# Side-chain changes in a minibinder for an Rrf2 family regulator

The target is an Rrf2 family transcriptional regulator from Bacillota.

Target sequence: MQFSSRLNLACHILLYLAEYQDTQKVTSEVLSATTGVNAVNVRKTLCLLKAANLIEVRPGIGGTFLTRRPAEITLADVFDAVEDKEAPLFPMHANPNRNCPVGRSIGSVMDARIHVLEDALHSEMKHMTIQQMQDDMHSLLQHENTSSDATEKHA

Starting binder sequence: NIANLSKEEKERLFIKKAQQLFKLEEQGEDNDEEADRIFYEIMELMDQGDPDLYEIAKRAMREHDEEREEQQ

A model of the two together, with the target as the first chain:
């Protein structure tokens, strides 16, 4: 597992789809505009999400759609789709000195501990869903509207 | 016809299409129509349901990222 900006970008894309797929044609150009990320990185991310069967593209009409409800898509699913599972979350330095007892043992010593941390992180991600993130977004936007309405009444 | 290709032929075609798509995007030209066409061809290839396409997609993304780093 490895942290990168890909997870956040993928979540942004999936949130946009959860919100708008039924009212707009969501293309890679639309996603590039909302994310502020160039089309190549958007299309790379869409390829990964498609390969994980989290999105589909409908022939004829085009546009991008979720394959399942937002509540059925976990942060772990998204992480597994866009990050290299074979790349360690905490990569080992490349060339420890194997003529040193510490240098030749550090990989094995750290591996067990890193594995526990990776499992704990992945387990927590299984409880976070795109639906929860969409609910959070709606709550934030409702707070903005309520504040704006109160201001308008006094104006 | 994609349906008539072997698994290895589909993998090679996928990698080729992915590299073509990313090269168009990197050139900084307004090639959105051509890029979308290649993108939908990639989507169709993935719809063939080959079990290893997920790992092929990740490898193609990694190789493209490495090529960009070498060019910088």
């Amino acid at each position: 597992m490895q942290f990168s900006s890909r997870l956040n970008l993928a979540c942004h894309i999936l949130l946009y789809l959860a919100e708008y797929q039924d009212t707009q044609k969501v293309t890679s150009e639309v996603l590039s505009a909302t994310t502020g990320v160039n089309a190549v990185n958007v299309r790379k991310t869409l390829c990964l999400l498609k390969a994980a069967n989290l999105i589909e593209v409908r022939p004829g009409i085009g546009g991008t759609f979720l394959t399942r409800r937002p509540a059925e898509i976990t942060l772990a699913d998204v992480f597994d789709a866009v990050e290299d599972k074979e790349a360690p979350l905490f990569p080992m330095h490349a060339n420890p000195n194997r003529n040193c007892p510490v240098g030749r043992s550090i990989g094995s010593v750290m591996d067990a501990r890193i594995h526990v941390l990776e499992d704990a992180l992945h387990s927590e991600m299984k409880h976070m869903t795109i639906q929860q993130m969409q609910d959070d977004m709606h709550s934030l936007l409702q707070h903005e509207n309520t504040s704006s309405d109160a201001t308008e009444k006094h104006a | 016809n994609i349906a008539n290709l072997s698994k290895e032929e589909k993998e090679r075609l996928f990698i080729k299409k992915a590299q073509q798509l990313f090269k168009l995007e990197e050139q900084g030209e307004d090639n959105d129509e051509e890029a979308d066409r290649i993108f939908y061809e990639i989507m169709e290839l993935m719809d063939q349901g080959d079990p290893d396409l997920y790992e092929i997609a990740k490898r193609a993304m990694r190789e493209h990222d490495e090529e960009r780093e070498e060019q910088q």

Every structure here is predicted, and the binding outcomes are computed from those models rather than measured.

1. Binder change p.Tyr54His — predicted call: better. On helix 3, tyrosine rests against target Ala51 and Ala52 and hydrogen-bonds to the Asp80 backbone. Histidine keeps only the Ala51 contact, and binder Met46 leaves target Cys47. These losses do not explain the gain. The candidate replaces the starting design as the baseline.

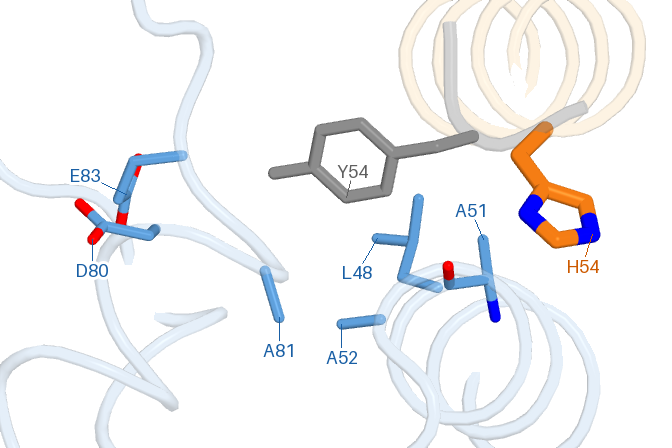
Binder p.Tyr54His, with the old side chain in gray, the new one in orange, and target residues including Ala51, Ala52 and Asp80 in blue. Throughout, dashed lines are the polar contacts of just the one model drawn; only those that persist from model to model count as bonds in the text.

2. Predicted binding by the p.Asp36Glu and p.Asp47Lys variant trails that of the baseline. Both sites lie on helix 2. Glu36 preserves the hydrogen bond to target Ser28 and the salt bridge to Arg43, whereas Lys47 forfeits the bridge to target Lys50. Putting one positive charge near another is the likelier cause, though it is not tested alone.

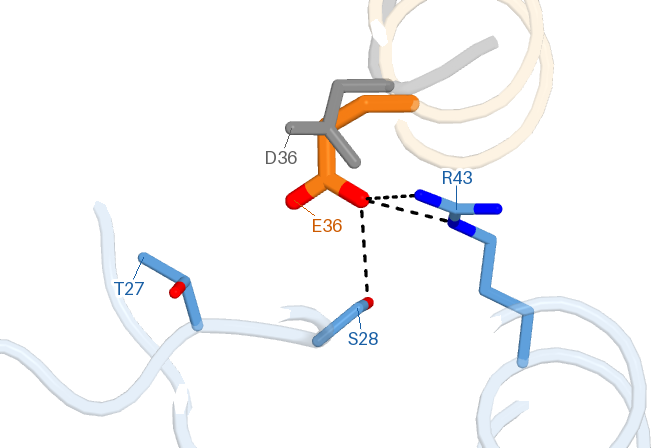
Binder p.Asp36Glu beside target Thr27, Ser28 and Arg43.

3. The p.Met46Leu and p.Gln48His variant is expected to gain affinity for the target. On helix 2, Met46 lies against target Lys50 and Ala51, while leucine retains just Lys50. Position 48 makes no lasting contact before or after. The contacts offer no clear explanation, and both changes enter the baseline together.

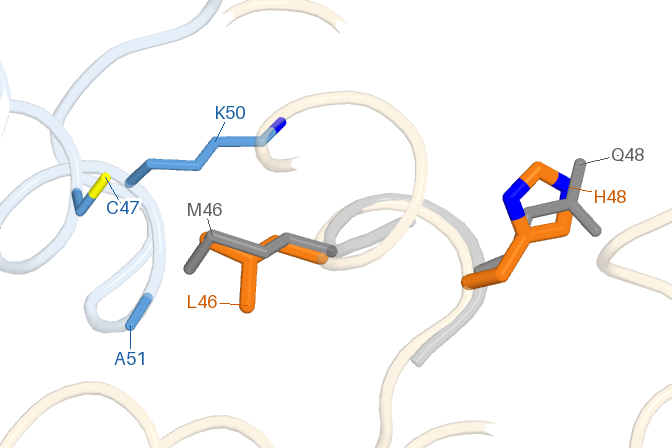
Binder p.Met46Leu and p.Gln48His with target Cys47, Lys50 and Ala51.

4. For p.Ile42Ser, the predicted call is worse. This helix 2 isoleucine only grazes target Cys47, and serine loses even that. The salt bridge from binder Asp32 to target Arg43 also disappears. A small polar side chain may give less support to the hydrophobic packing behind the interface.

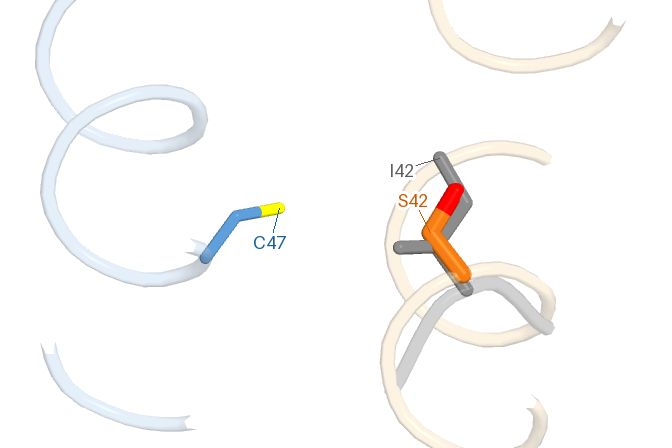
Binder p.Ile42Ser near target Cys47.

5. Modelled binding by the p.Glu25Arg variant falls short of the baseline. Either side chain reaches from helix 1 to target Val40, but with arginine the bridge between binder Asp32 and target Arg43 is lost. A positive charge plausibly fits poorly near a target helix that already carries Arg43 and Lys44.

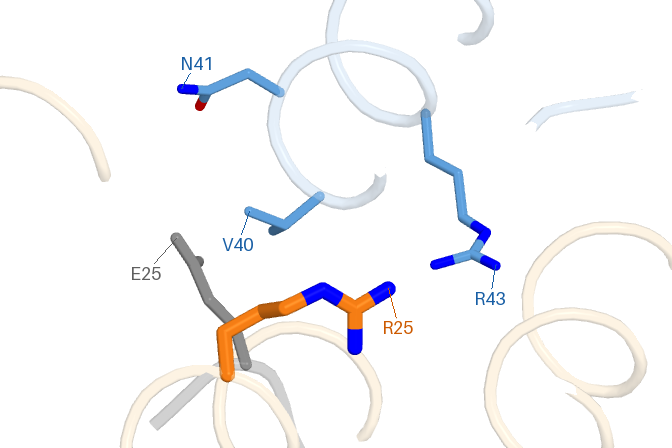
Binder p.Glu25Arg beside target Val40, Asn41 and Arg43.

6. The p.Phe22Leu and p.Arg62Phe variant is predicted to lose affinity. Leu22, on helix 1, still meets target Lys44. On helix 3, Phe62 spreads across target Arg6, Val82, Glu83 and Asp84 but cannot form arginine's salt bridge to Asp84. An aromatic ring may be a poor trade on this largely charged patch, although the smaller residue at 22 could also contribute.

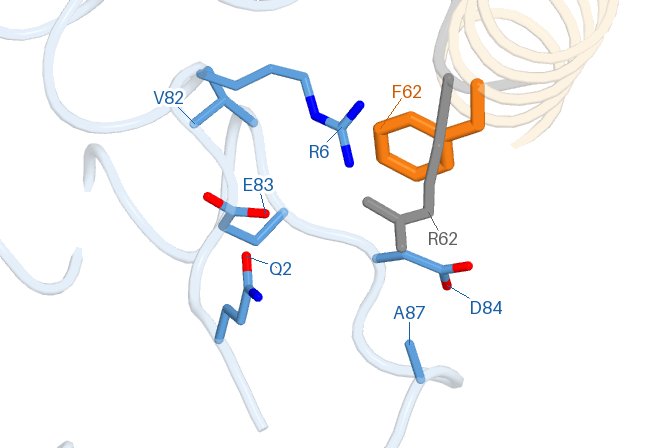
Binder p.Arg62Phe with target Arg6, Val82, Glu83 and Asp84.

7. The pair p.Phe22Lys and p.Met61Glu — predicted call: far worse. Phe22 had leaned on target Lys44, and helix 3 Met61 on Lys44, Cys47 and Leu48. Neither replacement holds a steady contact, and binder Met43 and Lys58 also lose target Cys47 and Leu48, respectively. New polar links to target Ser28 and Arg43 apparently cannot make up for the missing nonpolar packing.

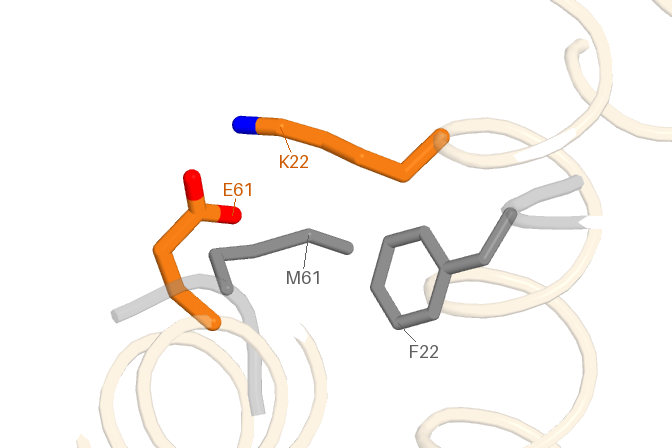
Binder p.Met61Glu and p.Phe22Lys, with the old binder overlaid on the new pose and no target residue near enough to draw.

8. Computed binding by the p.Leu21Ala variant lags behind the baseline. Leucine, on helix 1, brushes target Arg43, while the shorter alanine has no lasting contact. Since so little direct contact is lost, the larger side chain may also help hold its binder neighbors in place.

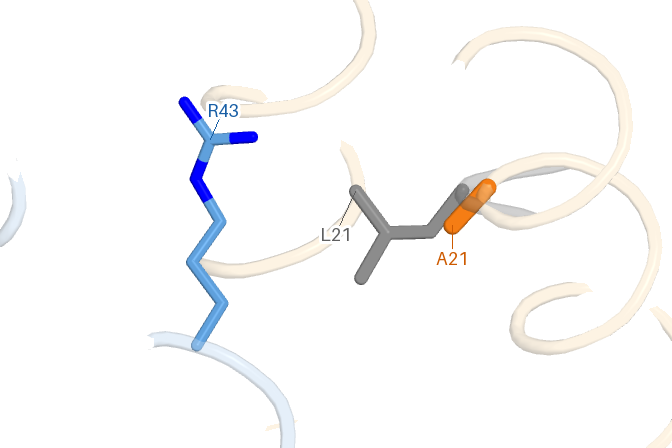
Binder p.Leu21Ala near target Arg43.

9. The p.Ala35Val and p.Phe39Leu variant is expected to lose affinity. On helix 2, position 35 stays at the fringe of the interface. Phe39 covers target Arg43, Leu46 and Cys47, whereas leucine meets Arg43 and Lys44. Surrounding contacts rearrange, with binder Phe22 leaving target Lys44 and binder Tyr40 leaving target Val57. The broad ring probably fills this site better, but the changes are not separated.

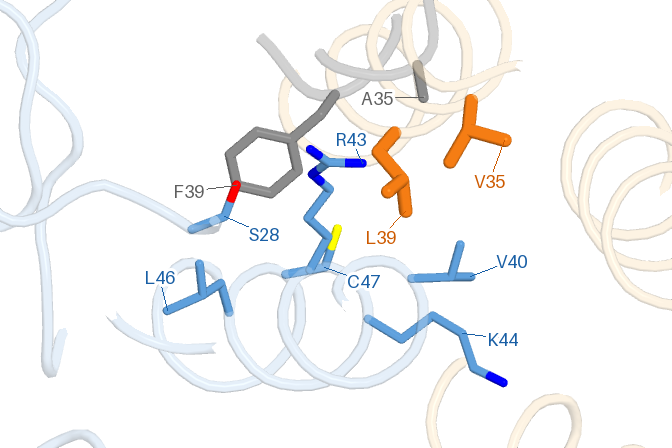
Binder p.Phe39Leu and p.Ala35Val with target Val40, Arg43, Lys44, Leu46 and Cys47.

10. For p.Glu25Arg with p.Ala57Leu, the computed call is worse. Leu57, on helix 3, settles against target Cys47 and Leu48, where alanine had only skimmed Leu48 and Ala51. However, Arg25 sits near the like-charged target Lys44, which loses its salt bridge to binder Asp65. Repulsion would fit the result for Arg25 alone, leaving the effect of Leu57 unknown.

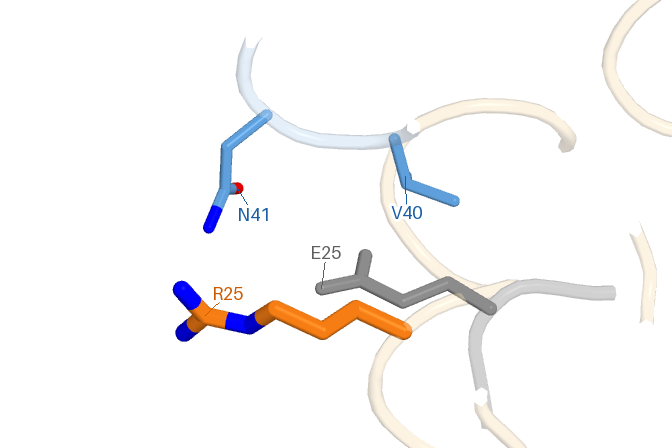
Binder p.Glu25Arg beside target Val40 and Asn41.

11. Predicted binding by the p.His54Tyr variant resembles that of the baseline. Tyrosine still rests on target Ala51 but lacks the hydrogen bond that histidine now makes to its backbone, and binder Phe22 slips off target Lys44. Histidine stays, although its advantage in candidate 1 may depend on the surrounding sequence.

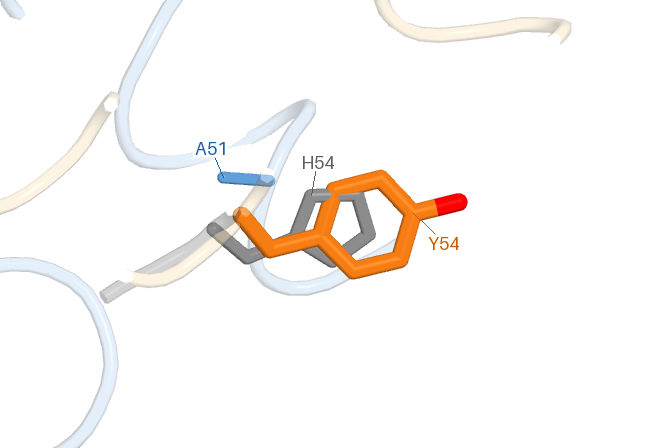
Binder p.His54Tyr beside target Ala51.

12. The p.Phe22Asp and p.Glu25Val variant is predicted to lose a great deal of affinity. Asp22 exchanges packing against target Lys44 for a salt bridge with it, Val25 keeps the contact with target Val40, and binder Met61 loses target Cys47. Lysine has a long hydrocarbon stem, and covering it with a ring may matter more here than pairing its charge. Val25 could share the blame.

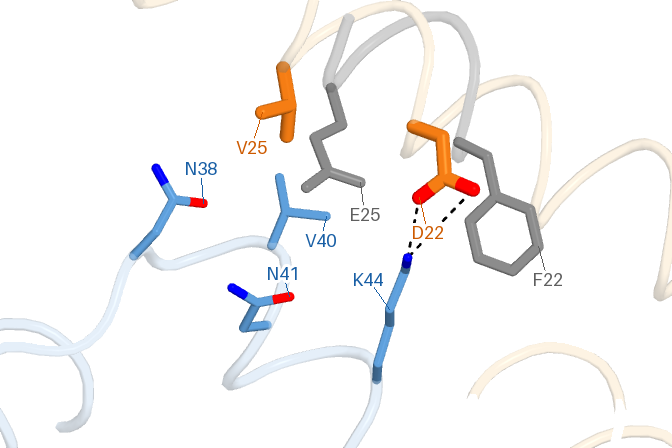
Binder p.Glu25Val and p.Phe22Asp with target Asn38, Val40, Asn41 and Lys44.

13. The pair p.Ile42Met and p.Met61Val — predicted call: better. Met42, like isoleucine, only grazes target Cys47. Val61 keeps target Lys44 and Leu48 but gives up Cys47, and binder Asp32 loses its bridge to target Arg43. The contacts do not account for the gain, and they caution against blaming that bridge for earlier setbacks. Both changes are carried forward.

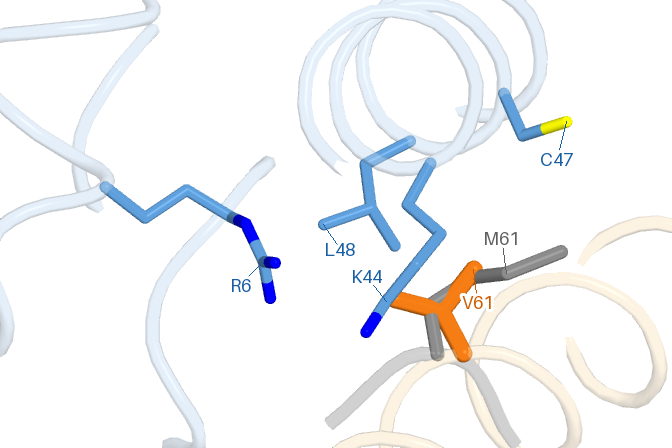
Binder p.Met61Val with target Arg6, Lys44, Cys47 and Leu48.

14. Modelled binding by the p.Arg37Ala variant is about level with the baseline. Neither side chain at this helix 2 position steadily engages the target, which probably explains the tolerance. A salt bridge appears between binder Arg62 and target Asp84 without evident benefit. The baseline keeps Arg37.

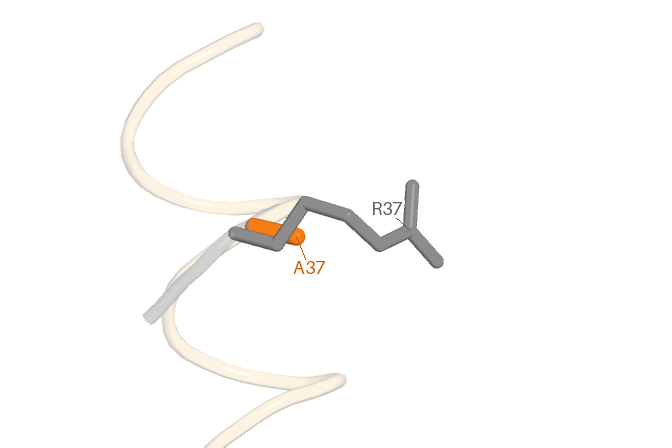
Binder p.Arg37Ala, with no target residue close enough to show.

15. The p.Lys58Gly variant is expected to lose affinity. On helix 3, lysine lies along target Leu48 and Ala51, while glycine scarcely reaches Leu48. Removing the side chain takes away packing surface, and glycine also tends to loosen helices. Either effect could be responsible.

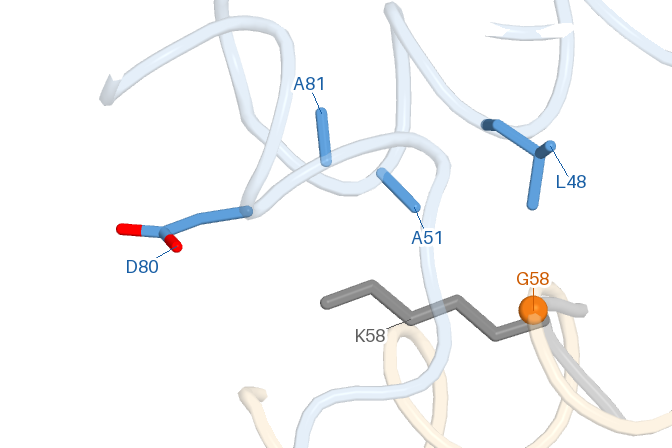
Binder p.Lys58Gly with target Leu48, Ala51, Asp80 and Ala81.

16. For p.Met43Gln with p.Val61Phe, the predicted call is worse. Met43, on helix 2, spans target Cys47, Lys50 and Val57, but glutamine holds only Lys50. Phe61 adds target Cys47 to valine's contacts. The pose shifts, and binder Tyr40 and Leu46 lose target Val57 and Lys50, respectively. Polarity at 43, bulk at 61, or both may disturb the fit.

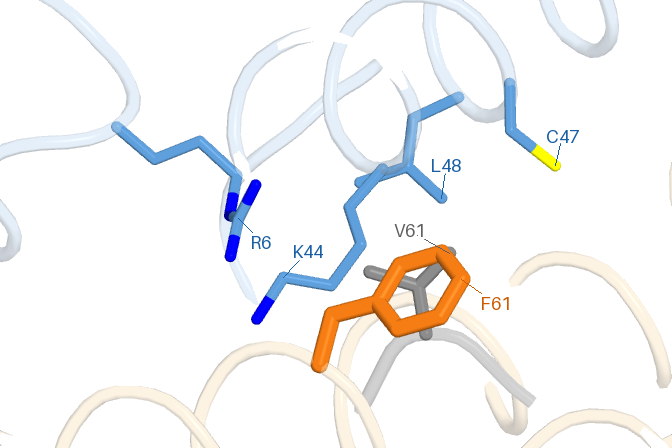
Binder p.Val61Phe with target Arg6, Lys44, Cys47 and Leu48.

17. Predicted binding by the p.Ser6Thr and p.Leu21Met variant surpasses that of the baseline. Loop position 6 has no steady target contact in either form. Met21 rests on target Arg43 as leucine did, and that arginine gains a salt bridge from binder Asp32 and packing from binder Asp36. Both aspartates escape the nearby negative charge of target Glu29, while binder Lys58 hydrogen-bonds to the target Asp80 backbone. Flexible methionine may permit this arrangement, but its effect is not isolated. Both changes join the baseline.

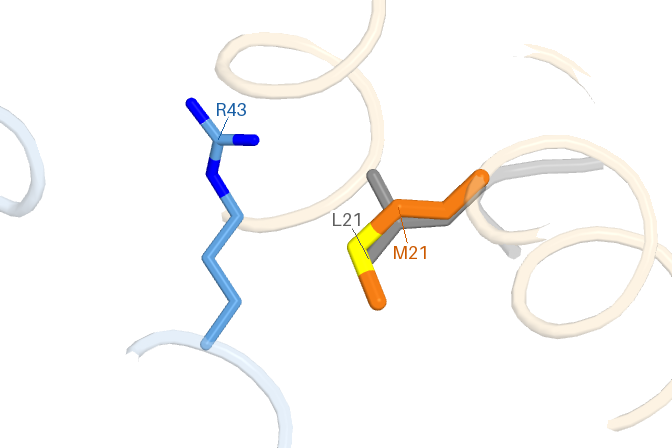
Binder p.Leu21Met beside target Arg43.

18. The p.Asn4Glu and p.His64Asn variant is expected to keep roughly the affinity of the baseline. Loop position 4 remains without a steady target contact. On helix 3, Asn64 preserves histidine's hydrogen bond to target Lys44 but not its packing, suggesting that the hydrogen bond may suffice. Neither change is retained.

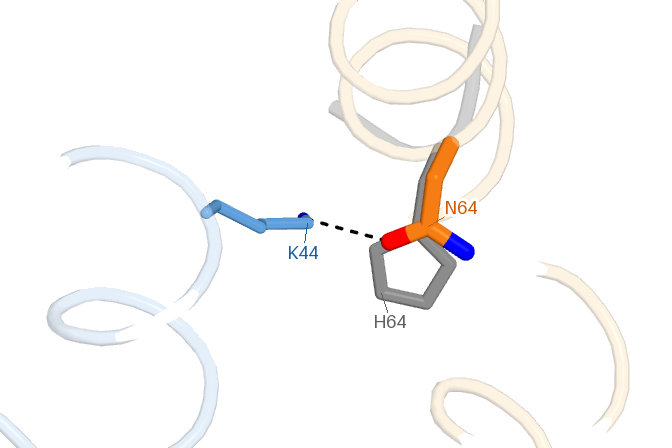
Binder p.His64Asn beside target Lys44.

The best design overall is candidate 17, which has a confidently modelled interface and is predicted to bind far better than the start. It carries p.Ser6Thr, p.Leu21Met, p.Ile42Met, p.Met46Leu, p.Gln48His, p.Tyr54His and p.Met61Val.

Final binder sequence: NIANLTKEEKERLFIKKAQQMFKLEEQGEDNDEEADRIFYEMMELLDHGDPDLHEIAKRAVREHDEEREEQQ

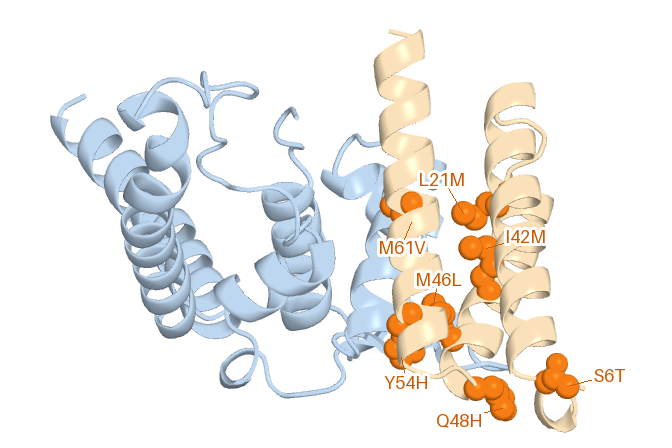
The whole final complex, with the target in pale blue, the binder in pale orange, and side chains that differ from the start as orange spheres.

The predictions favor a binder that lays nonpolar side chains along the target helix from Arg43 to Ala51 and onto nearby Val57. On the binder, this means aromatic rings at 22 and 39, methionine at 21 and 43, leucine at 46 and a compact hydrophobic residue at 61, supported by a sizeable nonpolar residue at 42. Most of these preferences come from paired changes and remain inferences.

Around that core, the models favor complementary charges. Binder Asp32 and Asp36 pair with target Arg43, binder Asp47 with target Lys50, binder Asp65 with target Arg6 and Lys44, and binder Arg62 with target Asp84. Binder His54 and Lys58 combine packing with hydrogen bonds to the target backbone, and either histidine or asparagine at 64 can hydrogen-bond to target Lys44.

The predictions weigh most heavily against designs with a charged residue at binder position 22, paired there with glutamate at 61 or valine at 25. They also disfavor arginine at 25 and very small side chains at 21, 42 or 58. With less certainty, they argue against lysine at 47, glutamine at 43, and phenylalanine at 61 or 62.